# Fitting a nanobody to a YkgJ family protein

A protein surface that mixes hydrocarbon with charge poses a double problem: a binder must cover the nonpolar groups closely without stranding the charged ones away from water. The target here, a YkgJ family cysteine cluster protein from Novosphingobium, presented such a surface, formed mostly by helices. Nothing was tested at the bench, and all structures and effects on binding were computed.

Target sequence: MSAAAPDLTLESRLCLACGLCCDGTLYEDAKIREDEISDVESIGLTTSRNAQGHPTFAFACHYLDGACCTRYEQWRPSVCSKFFCRVQQRARAGELTEGQALEKIAAARQLVTEVKAVLPDGMPIVEARHHFTRIAARQPDLSPIEARFAVKMFVLERFLDLEFRKADKGHLPAASTSSTPA

Starting nanobody: QVQLVESGGGLVQTGDSLRLSCAASGRTFNILVMGWFRQAPGKERELVAAILWNGGVTYYADFAKGRFTISRDNAKNMLYLRMSSLKPEDTAVYYCAAFVVDEDGEHSGPKFYWGQGTQVTVSS

Residues are numbered sequentially along each chain, not by an antibody scheme. All substitutions were in the binder.

In the starting model, the binder's three CDR loops and part of its framework lay across the target's F132, A150, V151, F154 and V155. At the margins, the binder's I31 made a backbone hydrogen bond to the target's Q139, and its E44 formed salt bridges with R90 and K104.

## 1. N54→F/G109→R/P110→L

This mutant was predicted to bind more tightly than the starting design. In CDR2, position 54 exchanged an amide against the target's P140 for a ring against Q139. In CDR3, leucine kept proline's contact with the target's F132, while position 109 had no lasting partner before or after. Added nonpolar surface may have helped, but no single substitution could be credited. All three were carried forward.

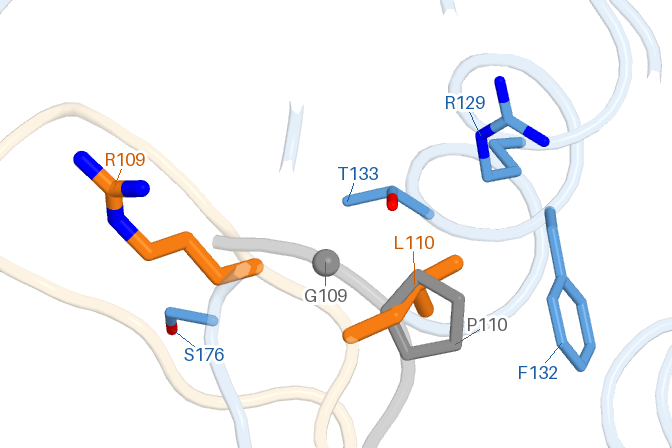
P110→L and G109→R near the target's R129, F132, T133 and S176, with old side chains gray, new ones orange and target residues blue. These views use one predicted model apiece and draw its polar contacts as dashes; the text goes by what most predictions agree on, which may be fewer bonds.

## 2. L52→M

Carrying L52→M in CDR2, the binder fell far below the best design so far in predicted binding. Leucine had rested against the target's L142 and A147; methionine kept A147 but left L142 for A150 and V151. A compact, branched side chain probably suited this recess better than a flexible one, and leucine stayed.

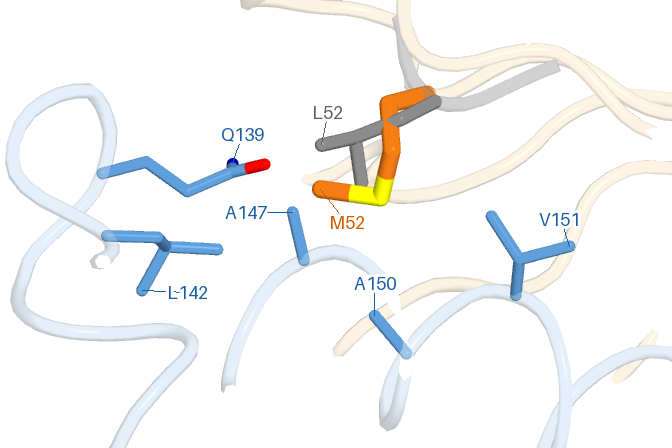
L52→M among the target's Q139, L142, A147, A150 and V151.

## 3. L52→M/Y59→I/L110→I

Computed binding was greatly diminished by this combination. The binder's L52 had contacted the target's L142 and A147, Y59 had covered V151 and V155, and L110 had met F132. The mutant could not be placed reliably, so its contacts were unknown. Since L52→M had been costly alone, the two isoleucines could not be judged.

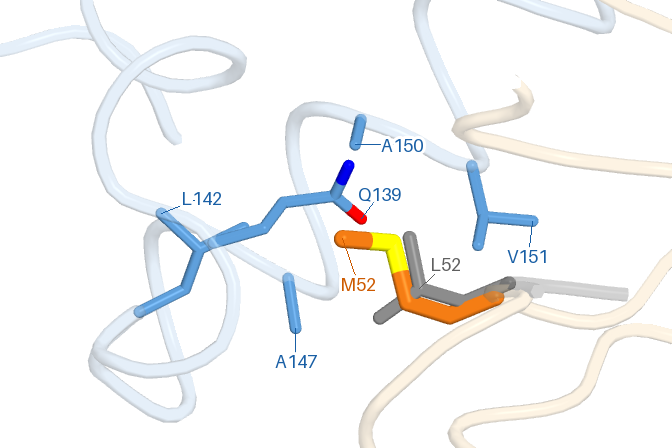
L52→M with the target's Q139, L142, A147, A150 and V151.

## 4. F54→S/F99→L/F112→L

This mutant was likely a much looser binder than the best design so far. Serine 54 made a backbone hydrogen bond to the target's Q139, and the CDR3 leucines still reached F132, F154 and R158 between them. However, the binder shifted, losing its I31 hydrogen bond and its E44 salt bridge to R90, and bringing its R45 near the like-charged target R158. Removing three rings together may have unsettled the fit.

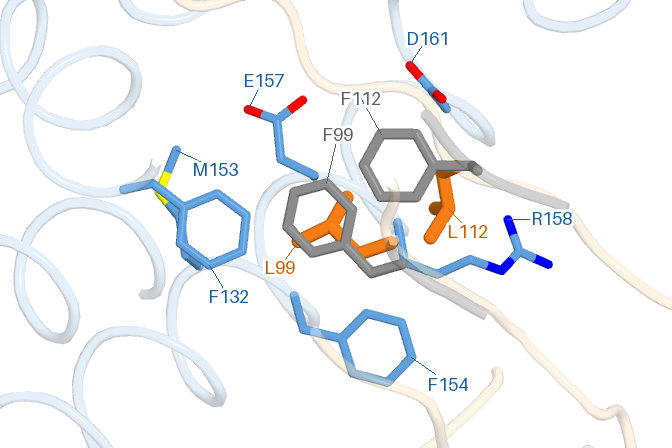
F99→L and F112→L beside the target's F132, F154, E157 and R158.

## 5. F54→W

With F54→W, the binder underperformed the best design so far in the prediction. Tryptophan kept the contact with the target's Q139 and added P140, while the binder's E44 gained a salt bridge to K104. These gains did not explain the decline, and phenylalanine was retained.

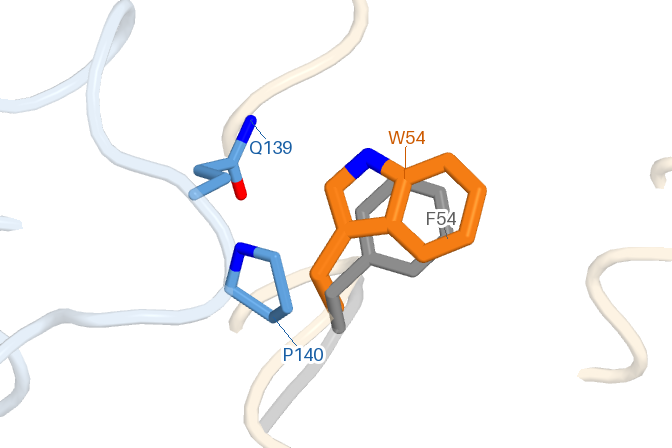
F54→W against the target's Q139 and P140.

## 6. S108→K

Modelled binding was essentially unaffected by S108→K in CDR3. Serine had lain against the target's T133, whereas lysine only grazed it. The contact apparently contributed little, and the substitution was not kept.

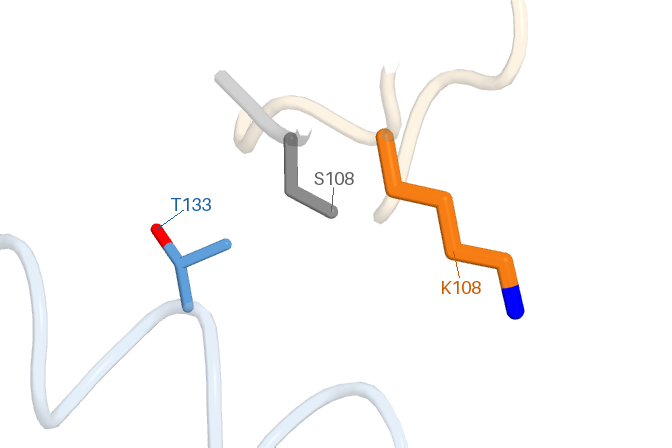
S108→K next to the target's T133.

## 7. T58→I

T58→I in CDR2 was expected to loosen binding. Isoleucine pressed against the target's V151, which threonine had only brushed, but the binder moved. Its framework residues F37 and R45 lost the target's L162, and E44 lost R90. One closer nonpolar contact seemed to have come at the expense of the wider interface.

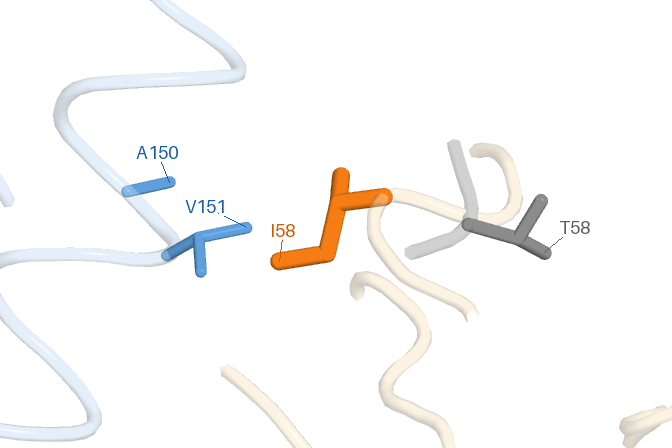
T58→I near the target's A150 and V151, with the old binder laid onto the new pose.

## 8. I31→F

The binder carrying I31→F in CDR1 fell far short of the best design so far in computed binding. The backbone hydrogen bond to the target's Q139 survived, but the ring found no partner and the pose changed. The bulkier side chain may have disturbed the loop, although the contacts did not establish this.

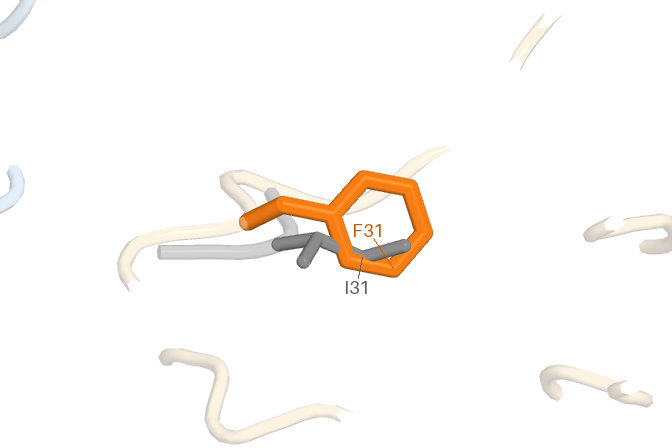
I31→F, with no target residue close enough to be drawn.

## 9. L32→F

Predicted binding was greatly enhanced by L32→F in CDR1. Leucine had contacted the target's F132 and A136. Phenylalanine kept both and extended to I135, Q139, L142 and A150, while the binder's L110 also reached A136. The ring appeared to fill a largely nonpolar hollow that leucine had left partly empty. This mutant became the best design so far.

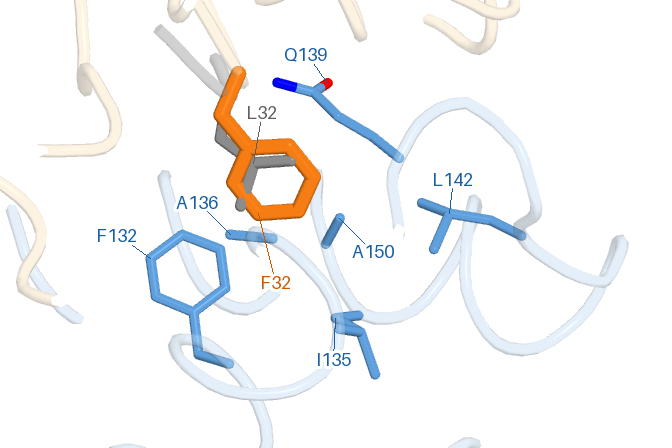
L32→F among the target's F132, I135, A136, Q139, L142 and A150.

## 10. Y113→N

This CDR3 mutant was likely a looser binder than the best design so far. Tyrosine had only skimmed the target's S179, and asparagine had no persistent partner. Farther away, the binder's V57 lost the target's R148. The ring may have supported the binder's own loop, since its direct contact seemed too slight to account for the loss.

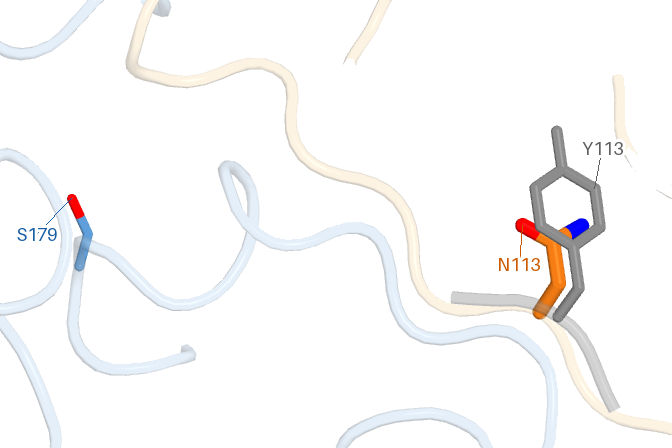
Y113→N near the target's S179.

## 11. F112→I

Carrying F112→I in CDR3, the binder trailed the best design so far in modelled binding. Phenylalanine had lain against the target's F154 and R158, with a main-chain hydrogen bond to S179. Isoleucine kept only R158. Its branching close to the backbone may have fitted this position poorly.

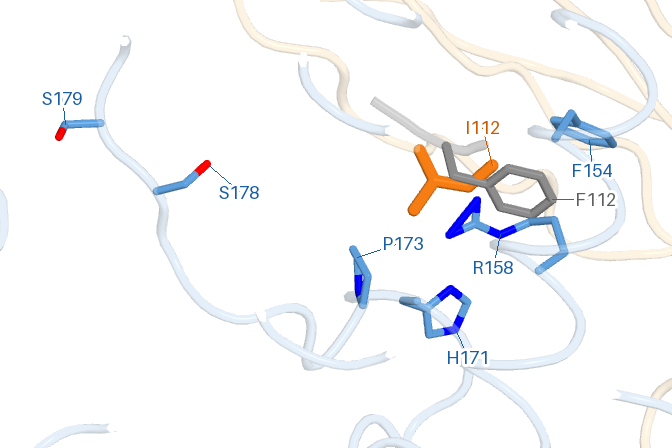
F112→I with the target's F154, R158, S178 and S179.

## 12. F112→L

Computed binding was about unchanged by F112→L, which was not adopted. Like isoleucine, leucine kept only the target's R158, and the binder's V33, L52 and Y59 each gave up a contact as well. Losing F154 and S179 therefore could not alone explain mutant 11. The difference between the isomers pointed instead to side-chain shape.

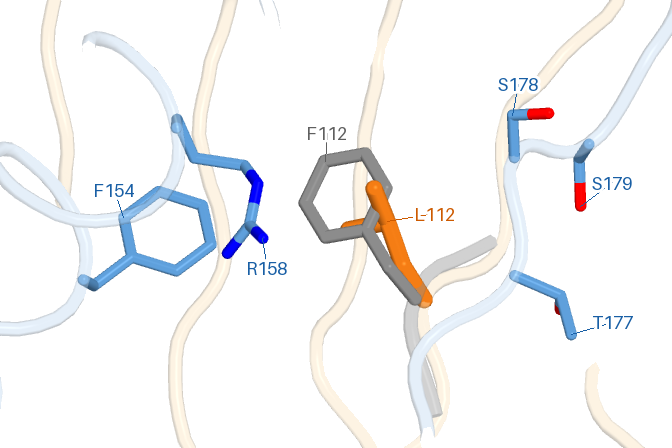
F112→L with the target's F154, R158, T177 and S179.

## 13. K111→S

K111→S in CDR3 left the binder on par with the best design so far in the prediction. Neither residue engaged the target consistently, so the charge was probably dispensable for binding. With nothing gained, lysine remained.

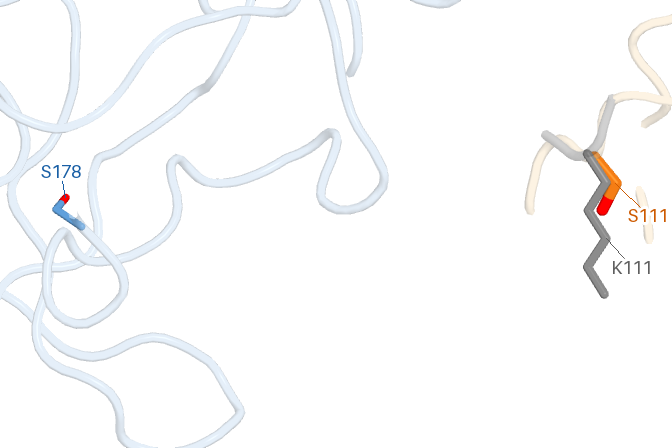
K111→S near the target's S178.

## 14. T58→F

With T58→F, the binder was expected to fare far worse than the best design so far. Threonine had been at the fringe of the target's V151, and the mutant yielded no trustworthy arrangement of the complex. Together with mutant 7, this suggested that the position tolerated larger nonpolar groups poorly.

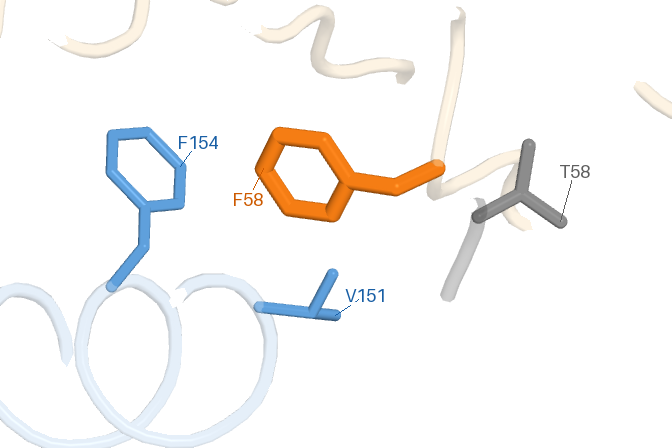
T58→F beside the target's V151 and F154.

## 15. I31→L/T58→M/K111→T

Predicted binding was sharply diminished by these substitutions, and the binder's placement was again uncertain. Beforehand, I31 had hydrogen-bonded to the target's Q139, T58 had brushed V151, and K111 had lacked a partner. Methionine fitted the pattern of unfavorable enlargements at position 58, but its effect could not be separated from the others.

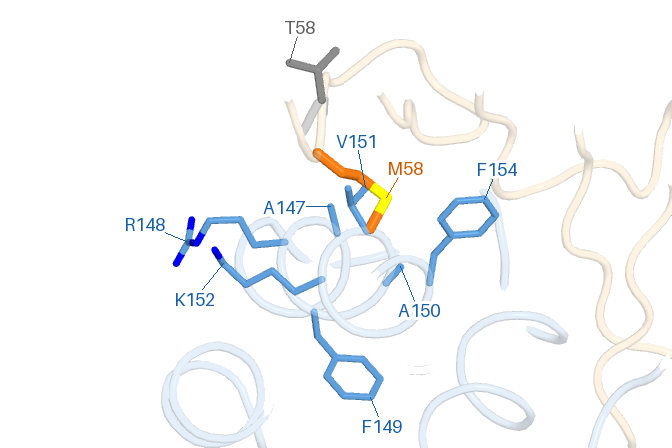
T58→M near the target's A147, A150, V151 and F154, with the mutant laid onto the earlier design's pose.

## 16. F99→D

F99→D in CDR3 was predicted to tighten binding. Phenylalanine had contacted the target's F132, F154, E157, R158 and T177. Aspartate still touched both aromatic residues, gave up E157 and T177, and formed a salt bridge with R158. Pairing that charge apparently outweighed the lost nonpolar surface, and the substitution was carried forward.

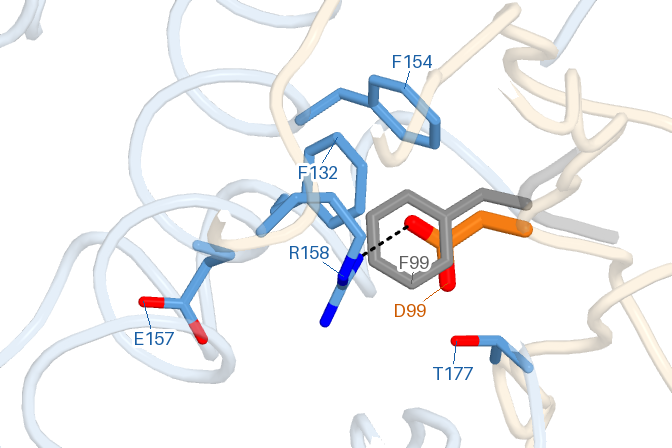
F99→D among the target's F132, F154, E157, R158 and T177.

## 17. F112→Y

Carrying F112→Y, the binder roughly matched the best design so far in computed binding. Tyrosine kept the target's R158 and traded F154 for S179 and P181, while the binder's A98 and Y113 gained backbone hydrogen bonds to R158. The gains and losses may have cancelled, and phenylalanine stayed.

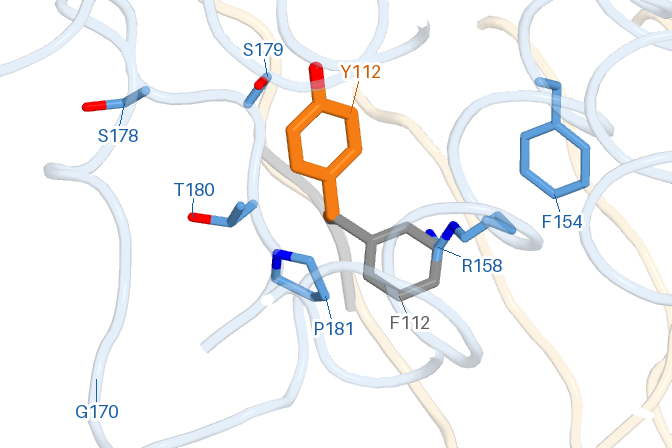
F112→Y with the target's F154, R158, S179 and P181.

## What the predictions favored

Mutant 16 was the best design overall, carrying L32→F/N54→F/F99→D/G109→R/P110→L. Its interface was modelled with confidence, and its predicted binding was far better than that of the starting nanobody.

Final sequence: QVQLVESGGGLVQTGDSLRLSCAASGRTFNIFVMGWFRQAPGKERELVAAILWFGGVTYYADFAKGRFTISRDNAKNMLYLRMSSLKPEDTAVYYCAADVVDEDGEHSRLKFYWGQGTQVTVSS

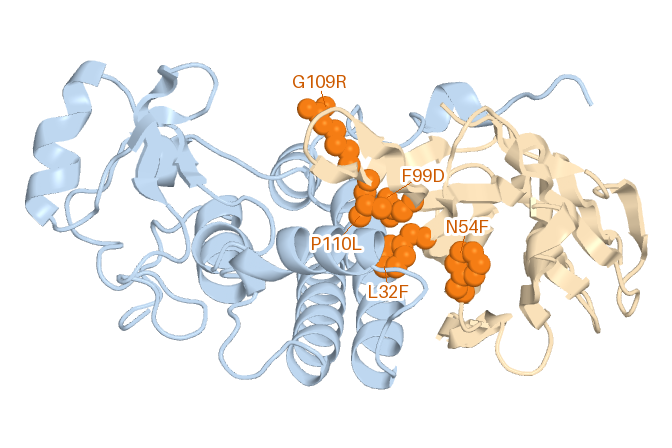
The final complex, with the target pale blue, the binder pale orange and side chains that differ from the start as orange spheres.

The predictions favored a broad nonpolar interface with well-placed acidic partners for the target's arginines. The clearest preferences were for phenylalanine at binder position 32, in the hollow around the target's F132, I135 and L142, and for aspartate at 99, beside R158. Leucine suited position 52, against L142 and A147. F54 and L110 belonged to a favorable combination, though their separate contributions were unresolved. The binder's V33, F37, L47, V57 and Y59 covered the target helix from A147 to L162, and E44 paired with R86 and R90, but none was tested alone.

Position 112 accepted phenylalanine, leucine or tyrosine, and the substitutions tried singly at 108 and 111 made little difference. The predictions disfavored larger nonpolar residues at 58, phenylalanine at 31, methionine at 52, tryptophan at 54, isoleucine at 112 and asparagine at 113. Added bulk was rewarded most clearly where the target appeared to have a hollow ready to receive it.